# An antibody interface with regulator of microtubule dynamics protein 1

A glutamate projects from a helix of regulator of microtubule dynamics protein 1, from Strongyloidea, and meets the CDR-H2 loop of an antibody Fv. The light chain lies along a nearby helix of charged and nonpolar residues. All structures and binding effects here are computed, and none has been tested by experiment.

Target sequence: METTIKQFAVVEIGGGNDIGSSESISDPAILKRSPSPTERLGWLYRAALTCYNEGCSEDIESNRLHWLRKARDYALEAHELEPTDVEVLSLLCSSTGKLAEDSSSLDKVKYGFEFQKYLDRAIALRADSYEFLHMRGRFQYQVLFQSN

Starting Fv: VH: EVQLQESGPSLVKPSQTLSLTCSVTGDSVTSQLRSWIRKFPGNKLEYMGRISATGYLAYHPSLKSRISITRDTSKNQHYLQLSSVTTEDTATYYCANLDLDYWGEGTLVTVSA VL: DIVLTQSPATLSVTPGDSVSLSCRASQSVGNLLHWYQQKSHESPRLLIKYVSTLASGIPSRFSGSGSGTDFTLSINSVETEDFGMYFCQQSMGPIGTFGGGTKLEIK

The two are predicted to dock like this:
Amino acid sequence: METTIKQFAVVEIGGGNDIGSSESISDPAILKRSPSPTERLGWLYRAALTCYNEGCSEDIESNRLHWLRKARDYALEAHELEPTDVEVLSLLCSSTGKLAEDSSSLDKVKYGFEFQKYLDRAIALRADSYEFLHMRGRFQYQVLFQSN
Amino acid sequence: EVQLQESGPSLVKPSQTLSLTCSVTGDSVTSQLRSWIRKFPGNKLEYMGRISATGYLAYHPSLKSRISITRDTSKNQHYLQLSSVTTEDTATYYCANLDLDYWGEGTLVTVSA
Amino acid sequence: DIVLTQSPATLSVTPGDSVSLSCRASQSVGNLLHWYQQKSHESPRLLIKYVSTLASGIPSRFSGSGSGTDFTLSINSVETEDFGMYFCQQSMGPIGTFGGGTKLEIK
Repeated sequence: METTIKQFAVVEIGGGNDIGSSESISDPAILKRSPSPTERLGWLYRAALTCYNEGCSEDIESNRLHWLRKARDYALEAHELEPTDVEVLSLLCSSTGKLAEDSSSLDKVKYGFEFQKYLDRAIALRADSYEFLHMRGRFQYQVLFQSN
Repeated sequence: EVQLQESGPSLVKPSQTLSLTCSVTGDSVTSQLRSWIRKFPGNKLEYMGRISATGYLAYHPSLKSRISITRDTSKNQHYLQLSSVTTEDTATYYCANLDLDYWGEGTLVTVSA
Repeated sequence: DIVLTQSPATLSVTPGDSVSLSCRASQSVGNLLHWYQQKSHESPRLLIKYVSTLASGIPSRFSGSGSGTDFTLSINSVETEDFGMYFCQQSMGPIGTFGGGTKLEIK
């Protein structure tokens, strides 16, 4: 399962972009060098995006939550590596937002706080972003209606 | 509720290693970024470094050769080690989570012969 | 390295006065600037995040403004519980830096 996810993420890099060429990863010379922060960031973002897309298309709730948690974990690591990358923040917000919608009990509250925290930072970086402002509005609507 | 509590020696001799523990209750030590911040005499704050939720370390450049931040998930603690201390390292040391605005009470460490 | 310069270093006021505290960054920090308060014998606490958003439980007499490199914390009608140290802090990178602080003291 984990091996398939890693392999899927590497192969499906870019979703139609030919960064799915993985021969550089199997090259012993490449495997011996330390990846640059930029190379690791790229891999983390693509892995997170792949897991997010898999989660969004999954009908079985437990499988969906599993994929979304992986998407969030990869996106979080990418964010911690580059805290001003708004594309990473967008995916982190989407992952935690979806988790907050689909989780129950304490997990819903936990992911809701995470979503708000990352969205606050994203808006601070891109105050005029339609996508981030839309995420803010949709989340506030769901919180108001779910409390009833 | 989340609580952070520093512990360790209040007096350390020059050239020794200062070792402090932050005990976390009400939250997992790996769920959030964990920072060490110190306040010098004269009310200056210095962000010393941090360990991220996923384990990435970042240290203040002036401390990078002397500082180590680690954590122990089984004890729900994270740690600061500062080697080769001098009297200029006398400060109140805080562990903190700045994202959620949680701070320990702080512990005064005096470096004196 | 991003340096935050706060001014004045000390501000002496009478309760009821309105005041402004300055924070200037050596390079742009966008809106990733925050304000902390530290009273005597207490740990710091967050007042304002992201330039102008009040933290939970912070009275509305506190407000923040600015962007990029020039930021202001304003206190409208200072209360006796407001005396203490005020620090700005930036969060652009993995290491956040603090300003040198402004001491707000009773005149």

Numbering is sequential along each chain. H: and L: mark heavy- and light-chain residues, and target residues have no prefix. Each design is made from the template, the best design so far.

## The Glu80 site and the neighboring helix

The first design has arginine in place of H:Ser52, which hydrogen-bonds to Glu80, and aspartate in place of L:Met92, which grazes Pro83, Thr84 and Arg121. Predicted binding strength seems far lower than for the template. No reliable pose emerges, so crowding by arginine is only one possible cause.

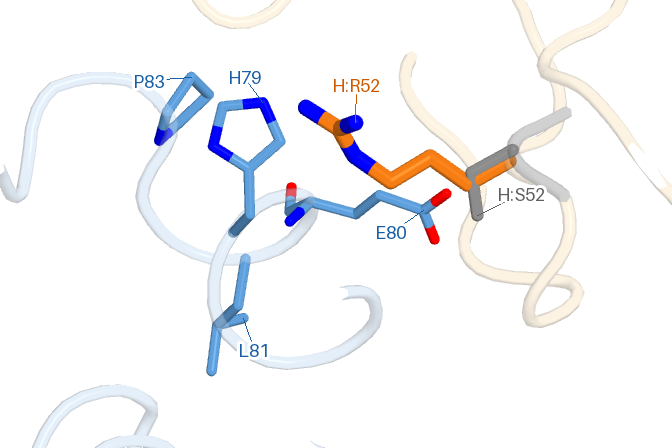
Arginine (orange) in place of H:Ser52 (gray), overlaid on the template pose near target residues Glu80 and Leu81 (blue). Here and below, any dashes link polar atoms that lie close in one sampled model; the description keeps to bonds found in a majority of the models.

Next come threonine in place of H:Ser52, beside Glu80, and phenylalanine in place of H:Tyr56, which hydrogen-bonds to Arg40 and Glu77. It would seem that the pair leaves predicted affinity lower. H:Phe56 rests on Leu81, H:Thr52 touches Glu80 without bonding, and H:Thr54 redirects its side-chain hydrogen bond from Glu80 to Glu77. The branched threonine may disturb the loop's fit, though neither change is isolated.

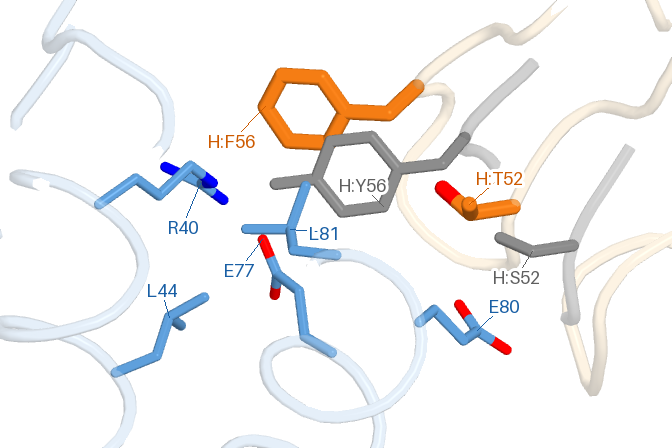
Threonine in place of H:Ser52 and phenylalanine in place of H:Tyr56, with Glu77, Glu80 and Leu81.

A design with leucine in place of L:Tyr50, which lies across Asp120, Arg121 and Ala124, is built from the template. It is predicted to be much the weaker binder. Its placement is uncertain, but leucine probably cannot cover this helix as a flat ring does.

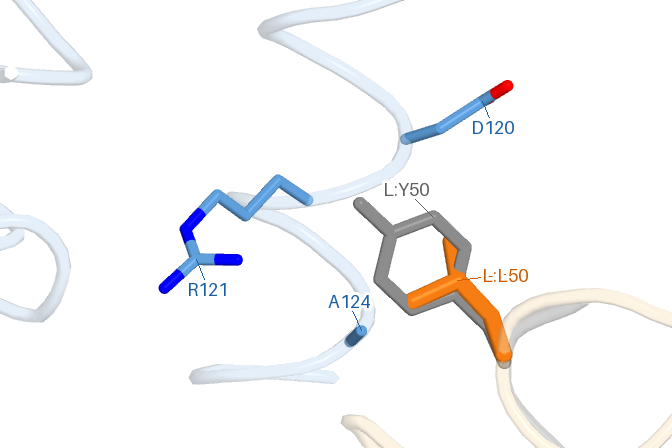
Leucine in place of L:Tyr50, overlaid on the template pose near Asp120, Arg121 and Ala124.

Isoleucine in place of H:Tyr56 removes the hydroxyl that bonds to Arg40 and Glu77; computed affinity increases relative to the template. H:Ile56 packs against Glu80 and Leu81, while Arg121 gains a hydrogen bond to the L:Met92 backbone and loses contact with L:Leu32. Compact nonpolar packing seems worth more here than polar bonds that compete with water. This design becomes the template.

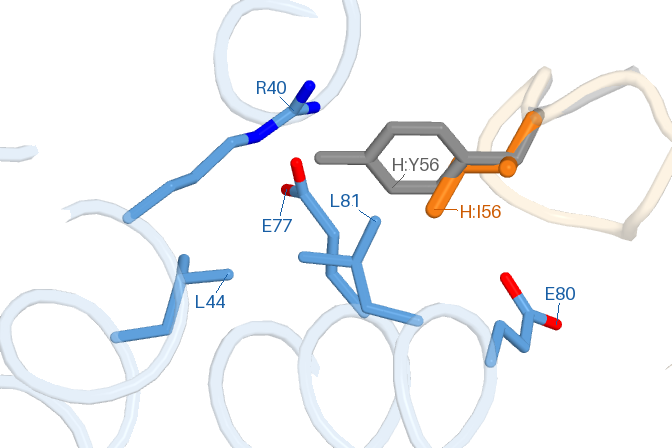
Isoleucine in place of H:Tyr56, with Arg40, Glu77, Glu80 and Leu81.

## The Ala124 surface and CDR-H2

With leucine in place of L:Asn31, which rests on Ala124, the modeled antibody may well bind just as before. Leucine keeps that contact, suggesting that the amide is dispensable. The template retains asparagine.

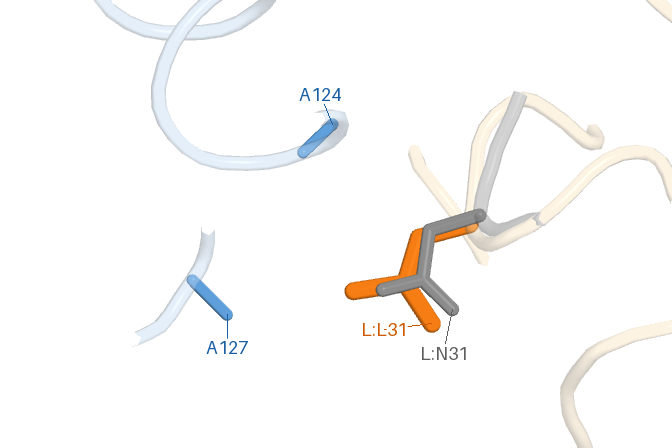
Leucine in place of L:Asn31, with Ala124 and Ala127.

Histidine in place of H:Arg50, which bonds to the Glu80 backbone, accompanies asparagine in place of L:Tyr50, which covers Asp120, Arg121 and Ala124. The prediction comes to this: the design binds far worse. No dependable structure results. Both side chains are shorter, and either may fall short of its partners.

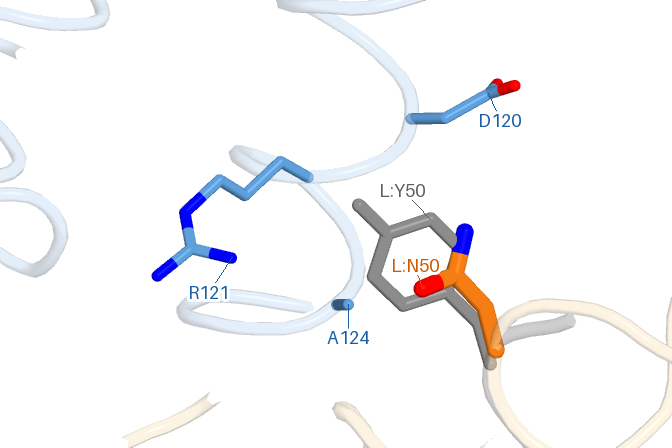
Asparagine in place of L:Tyr50, overlaid on the template pose near Asp120, Arg121 and Ala124.

Another design has histidine in place of H:Ser52 and arginine in place of H:Thr54. Both original residues hydrogen-bond to Glu80, and the threonine also touches Leu76 and Glu77. Computed binding strength seems far below the template's. The complex has no settled geometry, perhaps because larger side chains keep the loop away from Glu80.

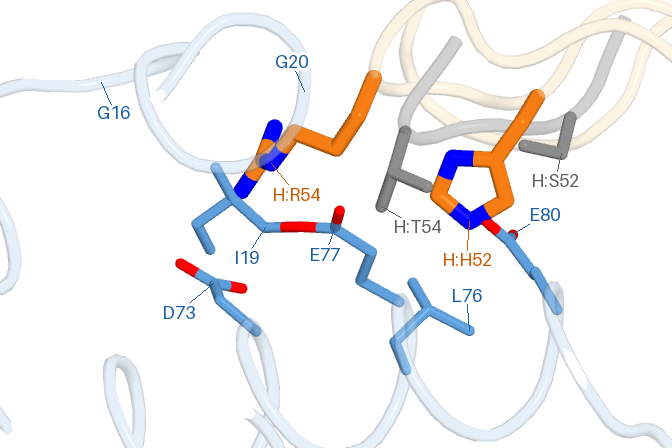
Histidine in place of H:Ser52 and arginine in place of H:Thr54, overlaid on the template pose near Leu76, Glu77 and Glu80.

Lysine in place of H:Ser52 and alanine in place of L:Tyr50 remove a hydroxyl at Glu80 and the ring over Asp120, Arg121 and Ala124. It would seem that they leave predicted affinity far lower. With no trustworthy pose, the loss cannot be divided between them.

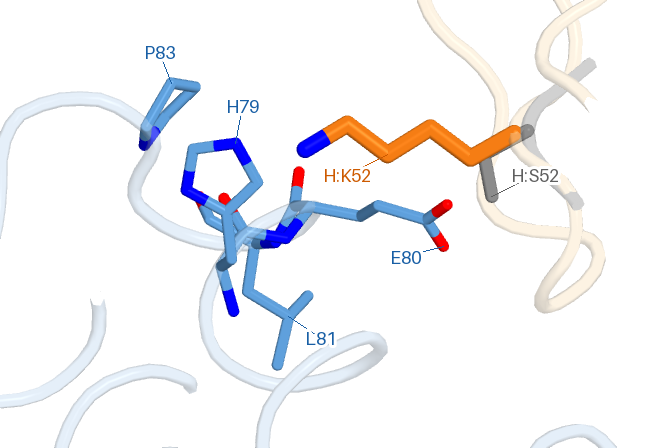
Lysine in place of H:Ser52, overlaid on the template pose near Glu80, Leu81 and Pro83.

Lysine in place of H:Ser52, the partner of Glu80, is then built into the template alone. This design is expected to be the weaker binder by far. Its contacts cannot be assigned. A positive charge might seem suited to a glutamate, but the position probably lacks room for so long a side chain.

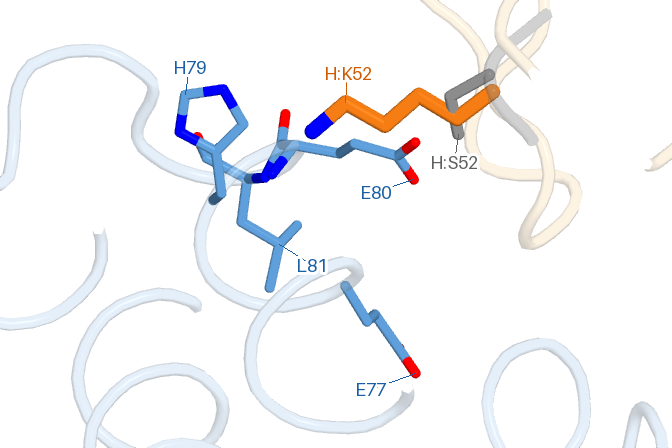
Lysine in place of H:Ser52, overlaid on the template pose near Glu77, Glu80 and Leu81.

Methionine in place of L:Leu32, which touches Leu125, joins histidine in place of L:Tyr50, over Asp120, Arg121 and Ala124; computed affinity decreases sharply. No clear binding mode remains. Histidine's smaller, more polar ring may be a poor substitute, although methionine could contribute.

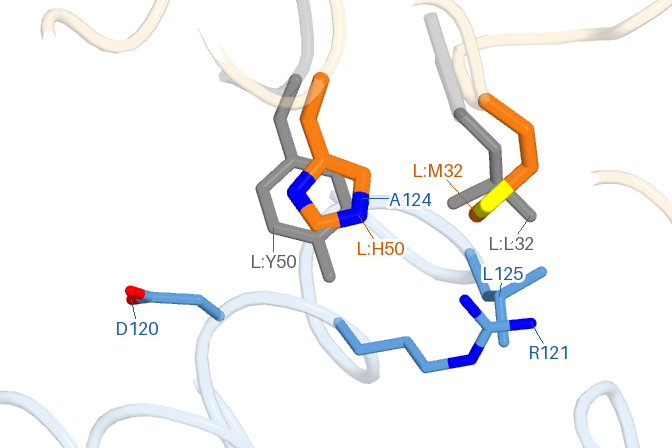
Methionine in place of L:Leu32 and histidine in place of L:Tyr50, overlaid on the template pose near Arg121, Ala124 and Leu125.

## Around Leu76 and Leu81

H:Ala53 bonds to Glu80 through its backbone, and L:Asn31 rests on Ala124. With glutamine in place of H:Ala53 and leucine in place of L:Asn31, the modeled antibody may well bind more avidly. Those contacts persist and H:Gln53 reaches Leu76, although L:Lys49 loses its salt bridge to Asp120. Since the leucine alone makes no evident difference, glutamine's added packing is the likelier cause. Both changes enter the template.

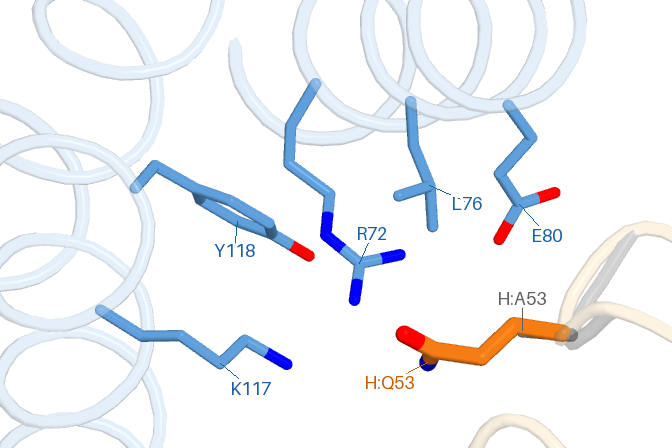
Glutamine in place of H:Ala53, with Leu76 and Glu80.

Tyrosine in place of H:Arg50, now only brushing Glu80, is paired with lysine in place of H:Ile56, which lies against Glu80 and Leu81. The computed verdict is that the design binds far worse. It yields no credible pose. A charge beside Leu81 or a rigid ring near Glu80 could each be responsible.

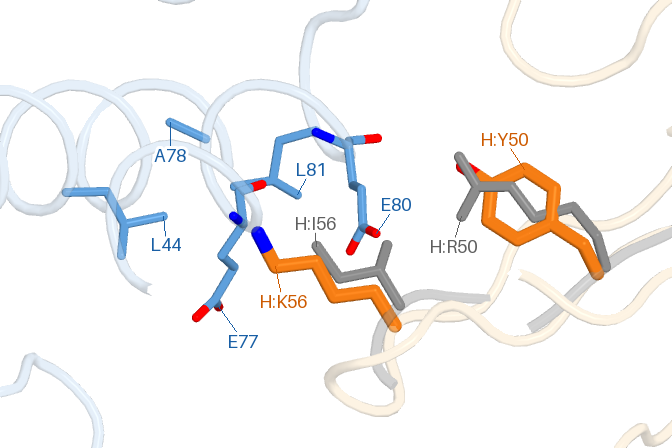
Tyrosine in place of H:Arg50 and lysine in place of H:Ile56, overlaid on the template pose near Glu80 and Leu81.

The next design has alanine in place of H:Gln32, which grazes Lys117, and tryptophan in place of H:Ile56, against Glu80 and Leu81. Predicted binding strength seems lower than for the template. H:Ala32 makes no lasting contact, and H:Trp56 lies on Arg40 and Leu81. L:Ser91 gains a hydrogen bond to Arg121, but H:Thr54 leaves Leu76. The bulky indole may shift CDR-H2, though the alanine could also matter.

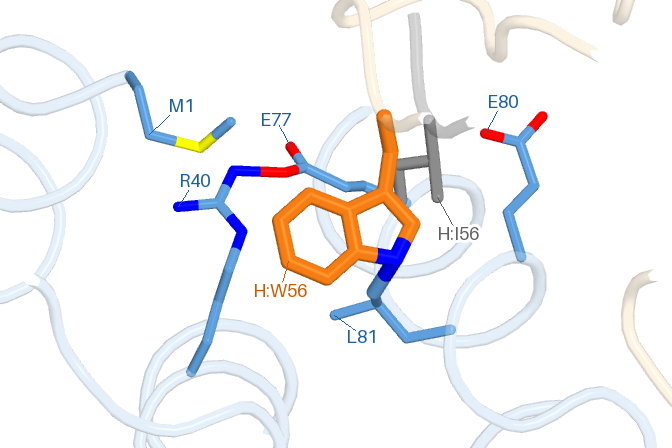
Tryptophan in place of H:Ile56, with Arg40, Glu80 and Leu81.

## Leu125, Arg121 and Glu80

Tyrosine in place of L:Met92 alters a residue that touches Thr84 and bonds to Arg121 through its backbone. It would seem that this leaves computed affinity lower. The ring contacts Thr84 and Leu125, and L:Leu31 gains a backbone bond to Ala124, but the bond to Arg121 disappears. That loss may outweigh the added contacts.

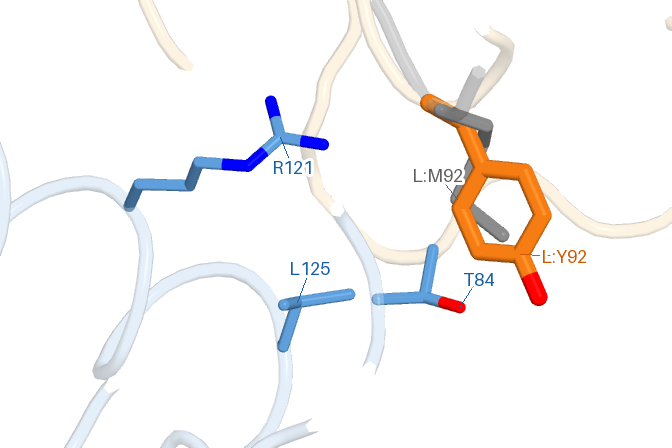
Tyrosine in place of L:Met92, with Thr84, Arg121 and Leu125.

Glycine in place of H:Ser52, which bonds to Glu80, and lysine in place of L:Gly30, which has no stable contact, are built into the template. The design is predicted to be the stronger binder. H:Gly52 only skims Glu80, L:Lys30 lies against Leu125, and the backbones of L:Leu31 and Ala124 form a hydrogen bond. Small size thus seems more important at H:52 than the hydroxyl. Either change could supply the gain, and both are carried forward.

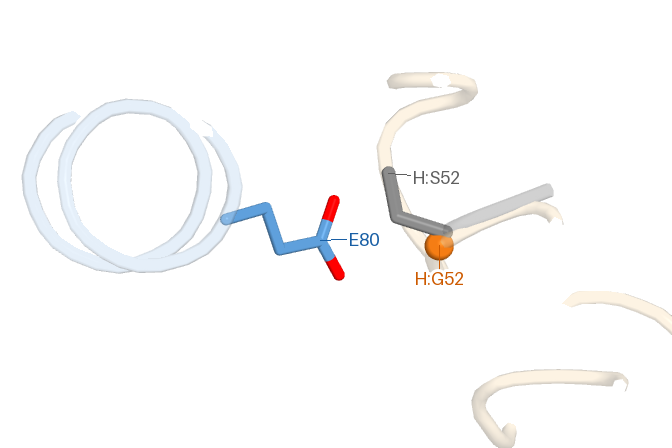
Glycine in place of H:Ser52, with Glu80.

Glutamine in place of L:Lys30, on Leu125, accompanies tyrosine in place of L:Leu32, which spans Arg121, Ala124 and Leu125; predicted affinity decreases relative to the template. Both positions keep their packing, and L:Tyr32 bonds to the Arg121 backbone. Other gains include a salt bridge from H:Asp99 to Arg121. However, hydrogen bonds involving backbone are lost between H:Arg50 and Glu80, L:Leu31 and Ala124, and L:Ser91 and Arg121, suggesting a less favorable seating of the antibody.

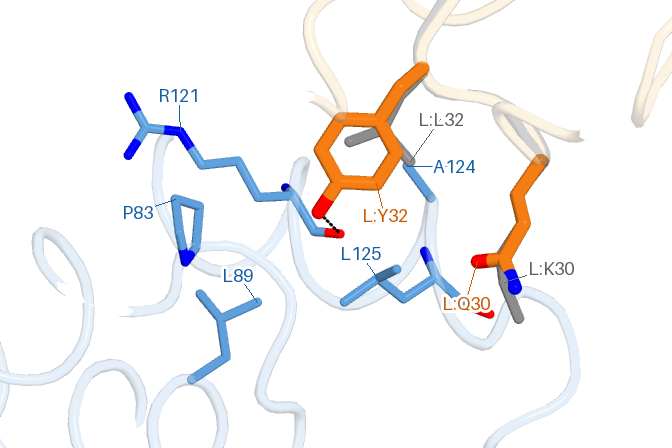
Glutamine in place of L:Lys30 and tyrosine in place of L:Leu32, with Arg121, Ala124 and Leu125.

L:Leu32 and L:Tyr50 both touch Arg121 and Ala124. With tyrosine in place of L:Leu32 and glutamine in place of L:Tyr50, the modeled antibody may well bind far less avidly. No convincing arrangement is found. A ring added at L:32 apparently cannot make up for one removed at L:50.

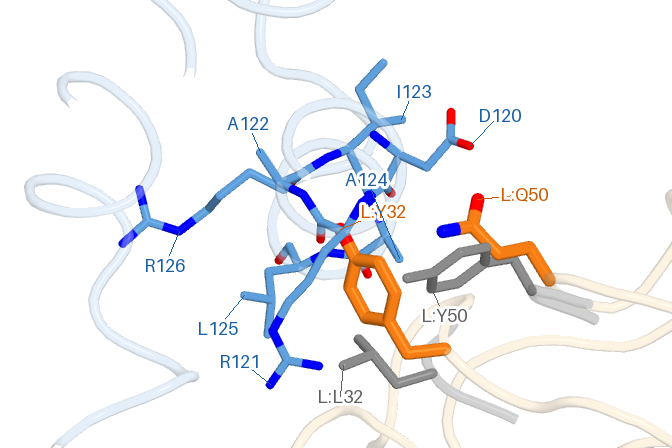
Tyrosine in place of L:Leu32 and glutamine in place of L:Tyr50, overlaid on the template pose near Asp120, Arg121, Ala124 and Leu125.

## The whole interface

The best design carries H:Gly52, H:Gln53, H:Ile56, L:Lys30 and L:Leu31. Its interface is modeled with confidence, and it is predicted to bind far better than the starting Fv.

Final Fv: VH: EVQLQESGPSLVKPSQTLSLTCSVTGDSVTSQLRSWIRKFPGNKLEYMGRIGQTGILAYHPSLKSRISITRDTSKNQHYLQLSSVTTEDTATYYCANLDLDYWGEGTLVTVSA VL: DIVLTQSPATLSVTPGDSVSLSCRASQSVKLLLHWYQQKSHESPRLLIKYVSTLASGIPSRFSGSGSGTDFTLSINSVETEDFGMYFCQQSMGPIGTFGGGTKLEIK

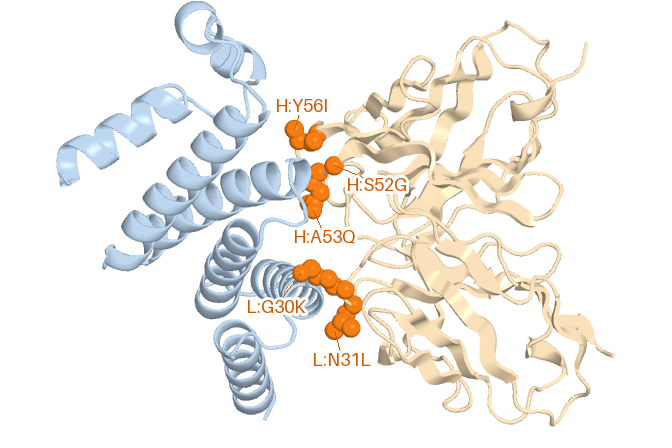
The final complex, with the target pale blue, the antibody pale orange and side chains that differ from the start as orange spheres.

Around Glu80, the predictions favor a close-fitting CDR-H2, with hydrogen bonds from H:Arg50, H:Thr54 and the H:53 backbone. They favor glycine or serine at H:52, a side chain that reaches Leu76 at H:53, and compact, nonpolar isoleucine against Leu81 at H:56.

On the neighboring helix, they favor the broad ring of L:Tyr50 and aliphatic packing from L:30, L:31 and L:32 over Ala124 and Leu125. The backbones of L:Ser91 and L:Met92 hold Arg121, while H:Asp99 pairs with Lys117 and H:Leu100 meets Phe113.

The predictions argue most directly against lysine at H:52, leucine at L:50 and tyrosine at L:92. Paired changes add more tentative warnings against other bulky residues at H:52, other replacements for L:Tyr50, lysine or tryptophan at H:56, and tyrosine at L:32. Extra side-chain contacts appear to be a poor trade when they cost backbone hydrogen bonds.